An arginine on one of the target's helices marks the binding site, with a run of strands beside it and charged loops around the rim. The target is an ABC-type transport auxiliary lipoprotein component domain-containing protein from Paracoccaceae, possibly represented here by a single domain.

Target sequence: MTFPLGTKTLILSLLVCGTLAGCGDNSALYLVEPPLPGEELPNRLGRVELREVVLPQYATAPEVTMQEADGALRAQPYALWADAPAAAVTRVLAGQISALSGATAVPEPWPLSQGPDRELNIRVSQILAGADGLFHLSGQYFVTPVMGPGRDVARSFNISVPLEGQGPAAVAAAQARALQQLARQIAALD

Starting minibinder, 87 residues: MSKFERHLEAVAELRAKAEEKLAEGNPGSDVEASELIIKAFDILESAVSVAPTVNGEALTDEDFEKLDEAQDRLEAAIRKLRKLQAQ

Predicted structure:
Amino acid sequence: MTFPLGTKTLILSLLVCGTLAGCGDNSALYLVEPPLPGEELPNRLGRVELREVVLPQYATAPEVTMQEADGALRAQPYALWADAPAAAVTRVLAGQISALSGATAVPEPWPLSQGPDRELNIRVSQILAGADGLFHLSGQYFVTPVMGPGRDVARSFNISVPLEGQGPAAVAAAQARALQQLARQIAALD
Amino acid sequence: MSKFERHLEAVAELRAKAEEKLAEGNPGSDVEASELIIKAFDILESAVSVAPTVNGEALTDEDFEKLDEAQDRLEAAIRKLRKLQAQ
């Protein structure tokens, strides 16, 4: 008789469906939003147009990644960035530079009638949680005058901050601190 | 001596003390080394903030080179610690 077997199968299927319903589509979204600085620097940059930051391909994906001991970058399960990474990094840096120095640092396209004094280009080589227990943010940035006198600045940056805590939340917090540090270095330019 | 330079000296002192603790080669000294390295990273981060605000002076190319060197030495110290912990 198939009905006693069918009853047990139905009950088991309902239990399995019930448990899976609690687990599906539960990815966490991680923000990188450092607090705005309370400390101010002199406004040496003036009006700055930020080009969208160039990220390495592995950092453009929505998944939060961490480097394993063998050097592989591994997507963390159920952990996504809340925003598109390149746009989010650009927005954070513009906000940090503006708040820190009183500069008008704005992502492209330039929205004001008086043009920018400078253009900022940032090309990231590393933005990752390393197996060495550090979050690495490295690359080059270029600050160029748009019109008028001034010199080009081309500078490499190599920022590391300790990962504190575990998992994707520690990665997001370390990235926020690294971006604050980069923004402070740029805002401190002459 | 500027506040920026004093911060970098403090970083170097903490790094040197952490390296002494790593050379002792026991778990208690490794924990102390870890705490010293993390404190040194915190001071290094604030070094950028103090130089321009104190006198309104920009960081020079030489200042950025000193910052990069201090960063590199701290990275080397924490990598050494991580190797010992992986044993």

All structures and binding outcomes described here come from computation, and none has been measured.

The binder meets the target with helix 2, helix 3 and the loop between them. On helix 2, F41 rests on target P162, D42 and E45 pair with that arginine, R177, and V48 lies against target R184 and Q185. The loop reaches target R44 and D190. Helix 3 follows the strands, from F64 at target R155, through Q71 and E75 at target S160, to R79 at the target loop residue D132. Each step mutates the parent sequence, meaning the best design so far.

Step 1 is F41→S/E45→A/D68→Y. All told, this variant is predicted to bind the target much more weakly, and it finds no reliable placement. Serine gives up the ring that covers target P162, and alanine cannot form the salt bridge to target R177. D68 has no stable contact to lose, so the helix 2 mutations are the likelier culprits, though neither is isolated.

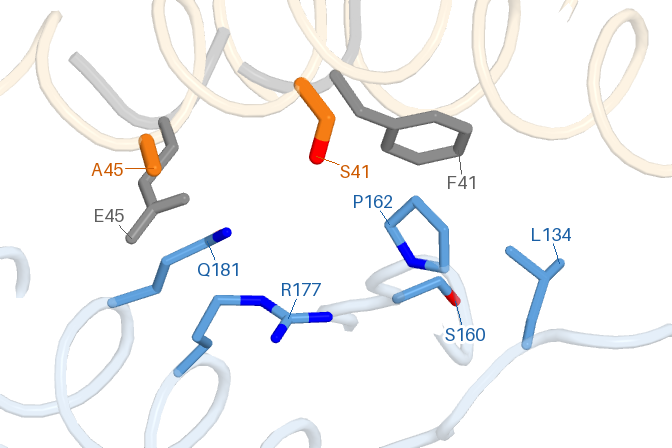
F41→S/E45→A near target P162 and R177, with old side chains in gray, new ones in orange and target residues in blue. In every panel, a dashed line is a polar contact in that particular model; the description keeps to bonds found in a majority of the models.

Step 2 is F41→I/S49→Y/D68→S. For this variant, the modelled interface binds far worse, with no trustworthy docked arrangement. Isoleucine replaces the flat ring at target P162 with a branched chain, while a bulky tyrosine replaces the serine that hydrogen-bonds to target R184. Either could spoil the fit, and a part for D68→S cannot be excluded.

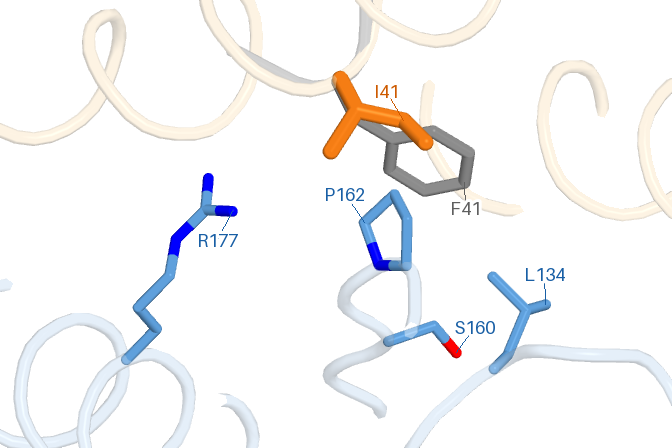
F41→I overlaid on the parent's pose, near target L134, S160 and P162.

Under D68→N, step 3, the interface is expected to become neither stronger nor weaker. The asparagine, on helix 3, only grazes target S156 and N158, and binder L59 slips off target A188. The negative charge appears dispensable here, and the starting design remains the parent sequence.

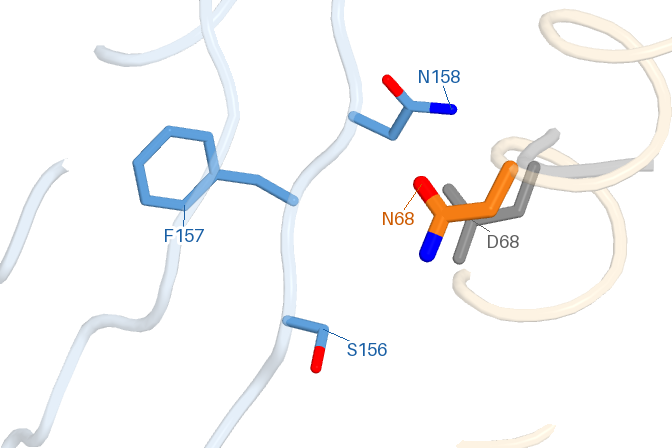
D68→N beside target S156, F157 and N158.

Step 4 is E75→N, and the variant is predicted to bind much more strongly. Like the glutamate, the asparagine leans on target L134 and hydrogen-bonds to target S160, although it no longer packs against that serine. A shorter, neutral side chain may make the bond without the cost of partly burying a charge. The contacts alone do not explain so large a gain, since binder P52 and L59 also lose packing. N75 is carried forward.

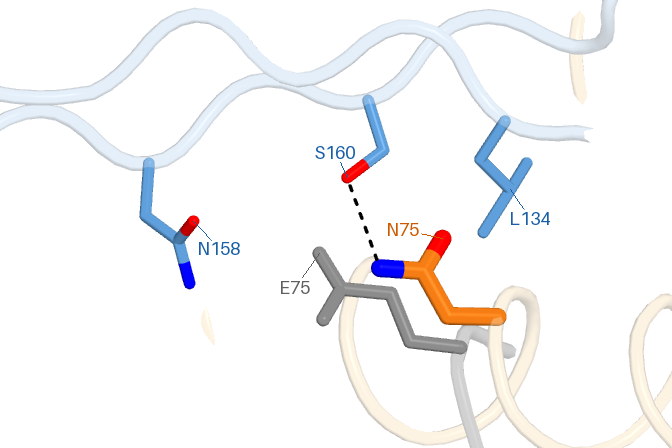
E75→N with target L134, N158 and S160.

For T53→V, step 5, the computed interface binds worse. At the end of helix 2, threonine skims target P42, and valine just as lightly skims target E40 and L41. Binder L59 and F64 even gain packing, so the contacts offer no clear cause. The lost hydroxyl may help the helix turn into the loop.

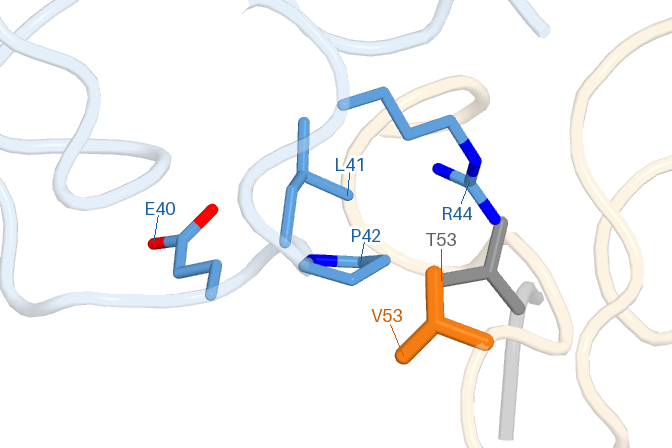
T53→V near target E40, L41 and P42.

Under A58→D/F64→Y/R82→L, step 6, the interface is predicted to become far weaker. In the loop, D58 gains a salt bridge to target R44 but sits against the like charge of target D190. Y64 keeps the contact with target R155, yet both it and binder L67 leave target Q185. L82 settles closer to target D132 and G133. Repulsion and lost packing plausibly outweigh the gains, but the blame cannot be divided.

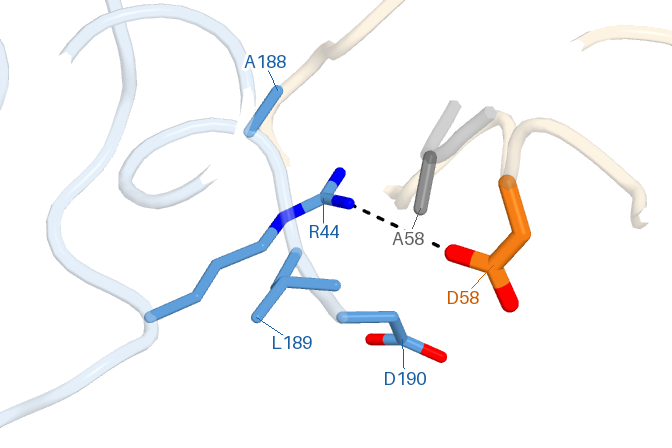
A58→D with target R44 and D190.

Step 7 is L14→A/I78→V/L84→E. Overall, this variant binds no differently in the prediction. Binder positions 14 and 84 make no lasting target contact before or after. On helix 3, valine keeps isoleucine's contact with target L134 and drops the one with target P162, while binder P52 regains target L41. The parent sequence stands.

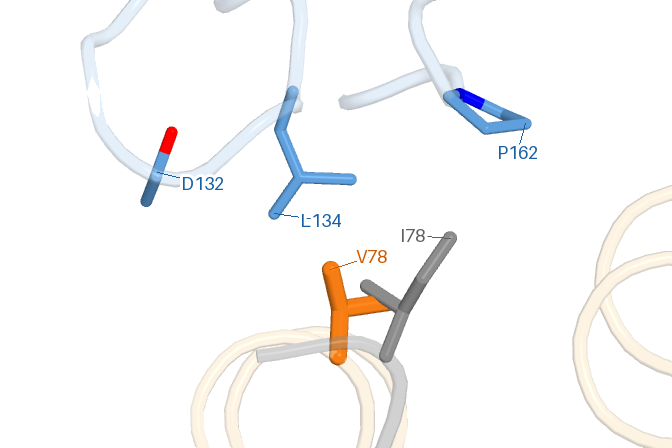
I78→V near target D132, L134 and P162.

For R79→N, step 8, the modelled interface binds worse. The arginine, late in helix 3, lies along target D132 and forms a salt bridge with it, whereas asparagine hardly reaches it. This acidic loop seems to favor a long, positive partner, and added packing by binder L59 and F64 does not make up the loss.

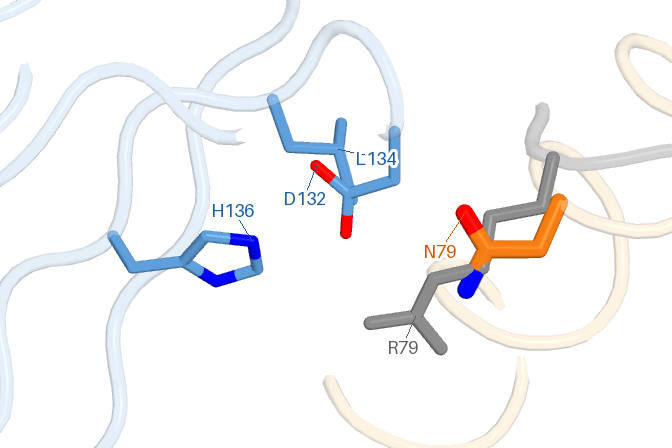
R79→N with target D132, L134 and H136.

Under Q71→Y, step 9, the interface is expected to weaken. In the middle of helix 3, glutamine hydrogen-bonds to the backbone of target S160. Tyrosine spreads over target N158, I159 and S160 and bonds to target Q181 instead. Binder P52 and L59 gain contacts, but E45 loses a salt bridge to target R184 and S49 leaves target E40. The ring may shift the whole binder, trading away better contacts than it adds.

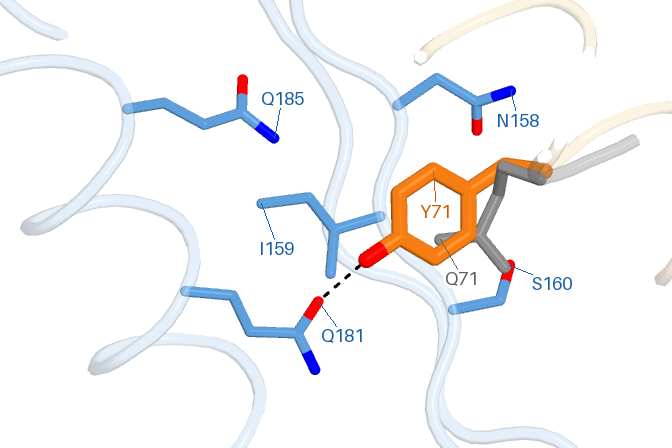
Q71→Y among target N158, I159, S160 and Q181.

Step 10 is I78→V alone, and this variant is predicted to bind more strongly. Valine again holds target L134 and releases P162. Helix 2 gains packing, with I38 on target E164, F41 on target V161 and P52 on target L41, so the smaller side chain may let that helix settle closer. V78 joins the parent sequence. By inference, L14→A, L84→E or both mask its benefit in step 7.

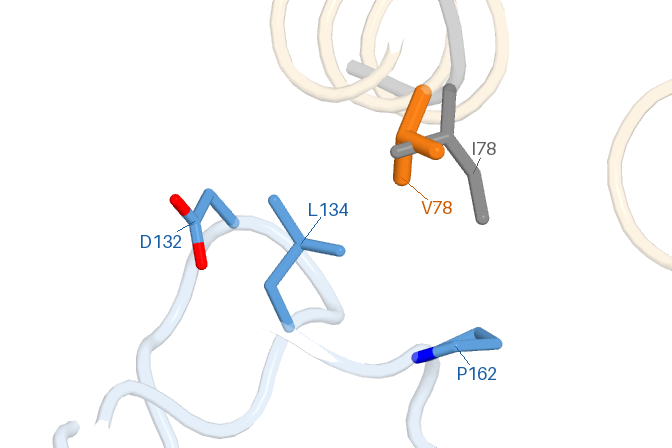
I78→V beside target L134 and P162.

For Q71→I, step 11, the computed interface binds far worse, and the binder cannot be placed with confidence. Isoleucine has no polar group to replace the bond to the backbone of target S160, and its branched shape may sit poorly against the strand.

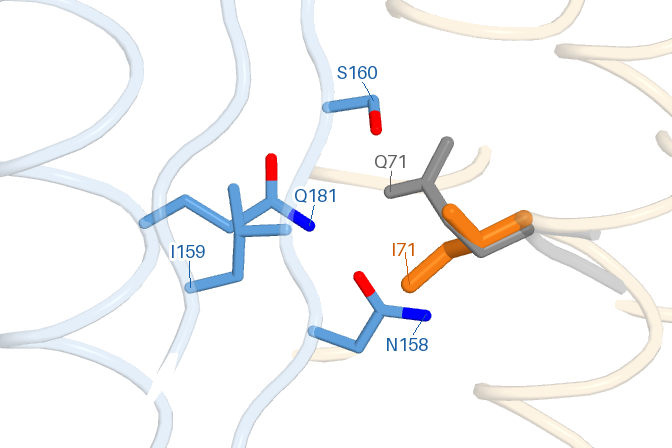
Q71→I overlaid on the parent's pose, near target N158, I159 and S160.

Under L14→A/P52→F/F64→Y, step 12, the interface is predicted to become much weaker. No dependable complex emerges, so only the old contacts offer clues. Compact P52 nestles against target L41 and P42, where phenylalanine may not fit. F64 lies on target R155 and Q185, and L14 has no steady partner. F64→Y also features in the large loss of step 6, but neither step isolates it.

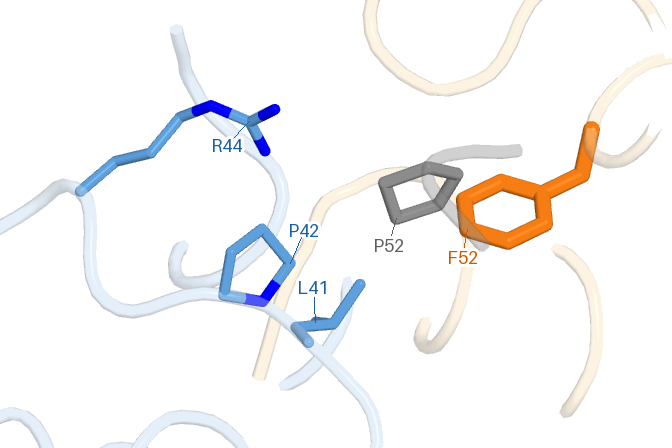
P52→F overlaid on the parent's pose, near target L41, P42 and R44.

Step 13 is F41→L/E45→Q/V48→D. Taken together, these give a variant expected to bind much more weakly. L41 of the binder keeps target P162 but loses target L134 and V161. Q45 touches target V161 and forfeits the salt bridge to target R177, while D48 abandons valine's place on target R184 and Q185. Binder D42 also ends up near the like charge of target E164. Helix 2 appears to slip when ring, charge and nonpolar patch all change at once.

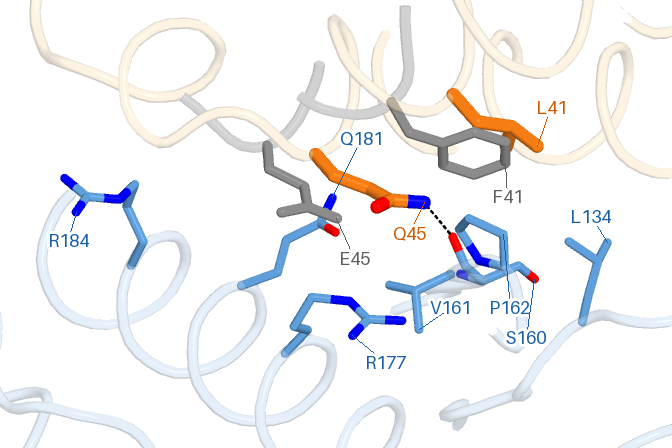
F41→L/E45→Q with target L134, V161, P162 and R177.

For L44→V/E65→D/D68→N, step 14, the modelled interface binds better. N68 hydrogen-bonds to the backbone of target S156, where aspartate only brushes target N158. Binder V44 comes into faint contact with target Q181, and position 65 stays unengaged. Nearby, binder E45 adds a backbone hydrogen bond to target R184 and V48 reaches target A188, though some packing is lost elsewhere. N68's bond is a tempting explanation, but D68→N alone is neutral in step 3, so the credit belongs to the set. All three are carried forward.

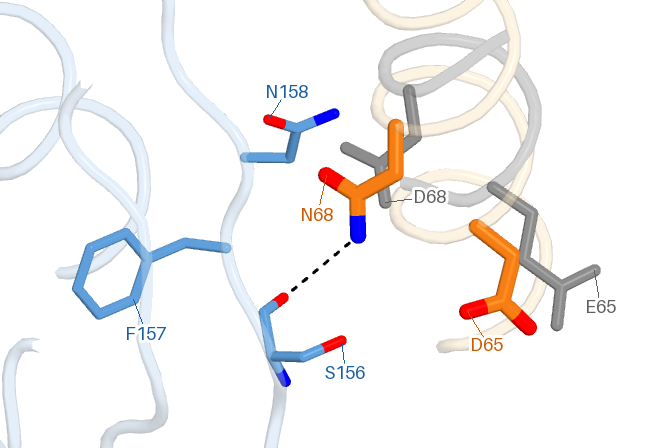
E65→D/D68→N with target S156, F157 and N158.

Under N68→Y, step 15, the predicted interface becomes neither stronger nor weaker. Tyrosine gives up the bond to target S156, lies across target F157 and N158, and hydrogen-bonds to the N158 backbone and target Q185. Meanwhile binder F41, F64 and L67 each lose some packing. Gains and losses seem to cancel, and N68 stays.

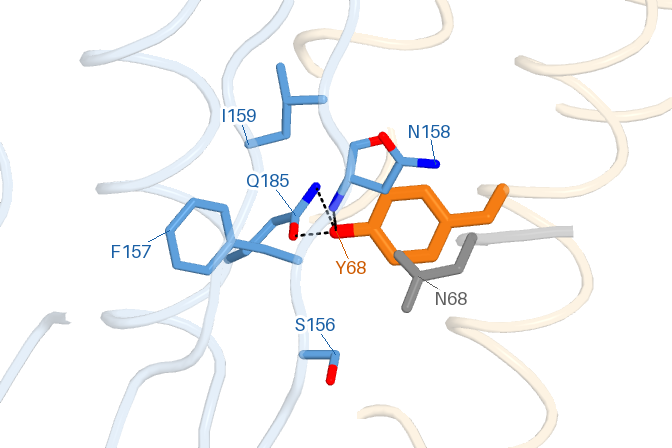
N68→Y among target S156, F157, N158 and Q185.

Step 16 is E45→R/E57→M/A58→S. All told, the variant is computed to bind far more weakly, with no credible bound position. In the parent sequence E45 pairs with target R177 and R184, so an arginine there would face its own charge. That is the likeliest cause, although the loop mutations, at E57 beside target R44 and A58 on target D190, may contribute.

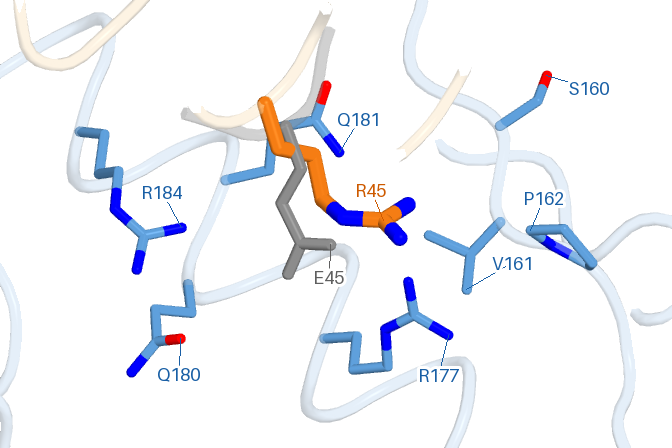
E45→R overlaid on the parent's pose, near target R177, Q181 and R184.

For Q71→M, step 17, the interface is predicted to bind far worse, and its geometry is left uncertain. The parent's glutamine now rests on target N158 and S160. Methionine is unbranched and similar in size, so branching alone is unlikely to explain step 11. Both nonpolar replacements cost more than tyrosine, which suggests that this position favors a polar tip.

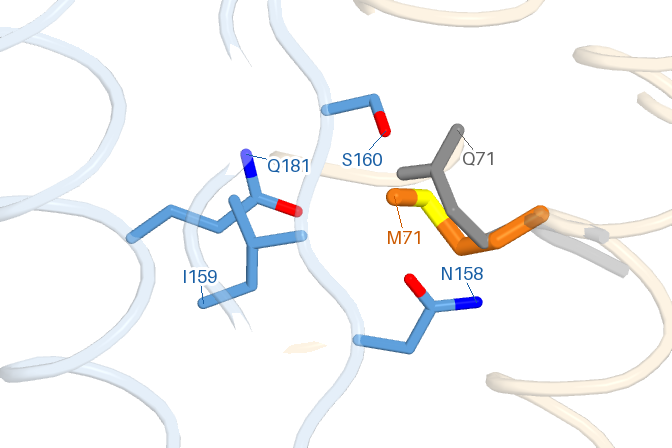
Q71→M overlaid on the parent's pose, near target N158, S160 and Q181.

Under N55→D, step 18, the interface is expected to keep about the same strength. Neither side chain at this loop position engages the target steadily, which probably explains why the added charge matters little. The parent sequence is kept.

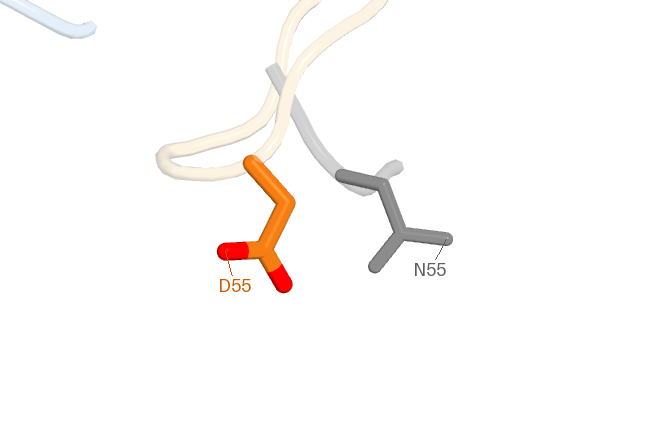
N55→D, with no target residue close enough to be drawn.

The best design overall is that of step 14. It carries L44→V/E65→D/D68→N/E75→N/I78→V and is predicted to bind far better than the start, through a confidently modelled interface.

Final sequence: MSKFERHLEAVAELRAKAEEKLAEGNPGSDVEASELIIKAFDIVESAVSVAPTVNGEALTDEDFDKLNEAQDRLNAAVRKLRKLQAQ

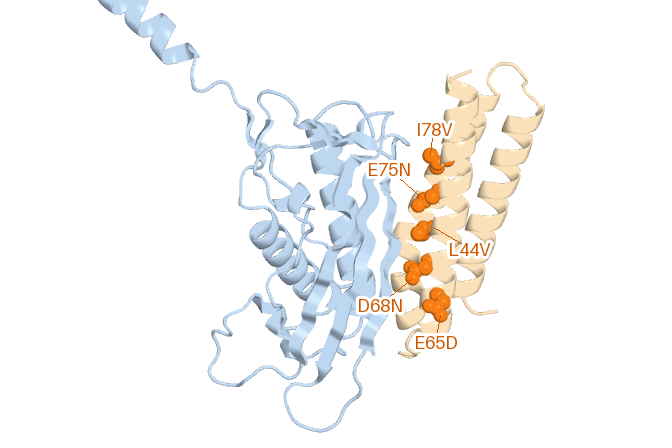
The whole final complex, with the target in pale blue, the binder in pale orange and side chains that differ from the start as orange spheres.

On helix 2, the predictions favor an aromatic ring at 41 against target L134 and P162, an acid at 45 for target R177 and R184, a small nonpolar residue at 48, and compact proline at 52. These preferences rest on contacts and combined mutations, as does the case for phenylalanine at 64 on helix 3.

The evidence is more direct further along helix 3. There the predictions favor glutamine at 71 and short, neutral asparagine at 75 beside target S160, valine over isoleucine at 78 against target L134, and arginine at 79 for target D132. Binder positions 55 and 68 are more forgiving. The clearest things to avoid are a nonpolar or bulky residue at 71, loss of the salt bridge at 79, and valine at 53. With less certainty, the predictions also disfavor removing the ring at 41, neutralizing or reversing the charge at 45, and placing an acid at 48 or against target D190.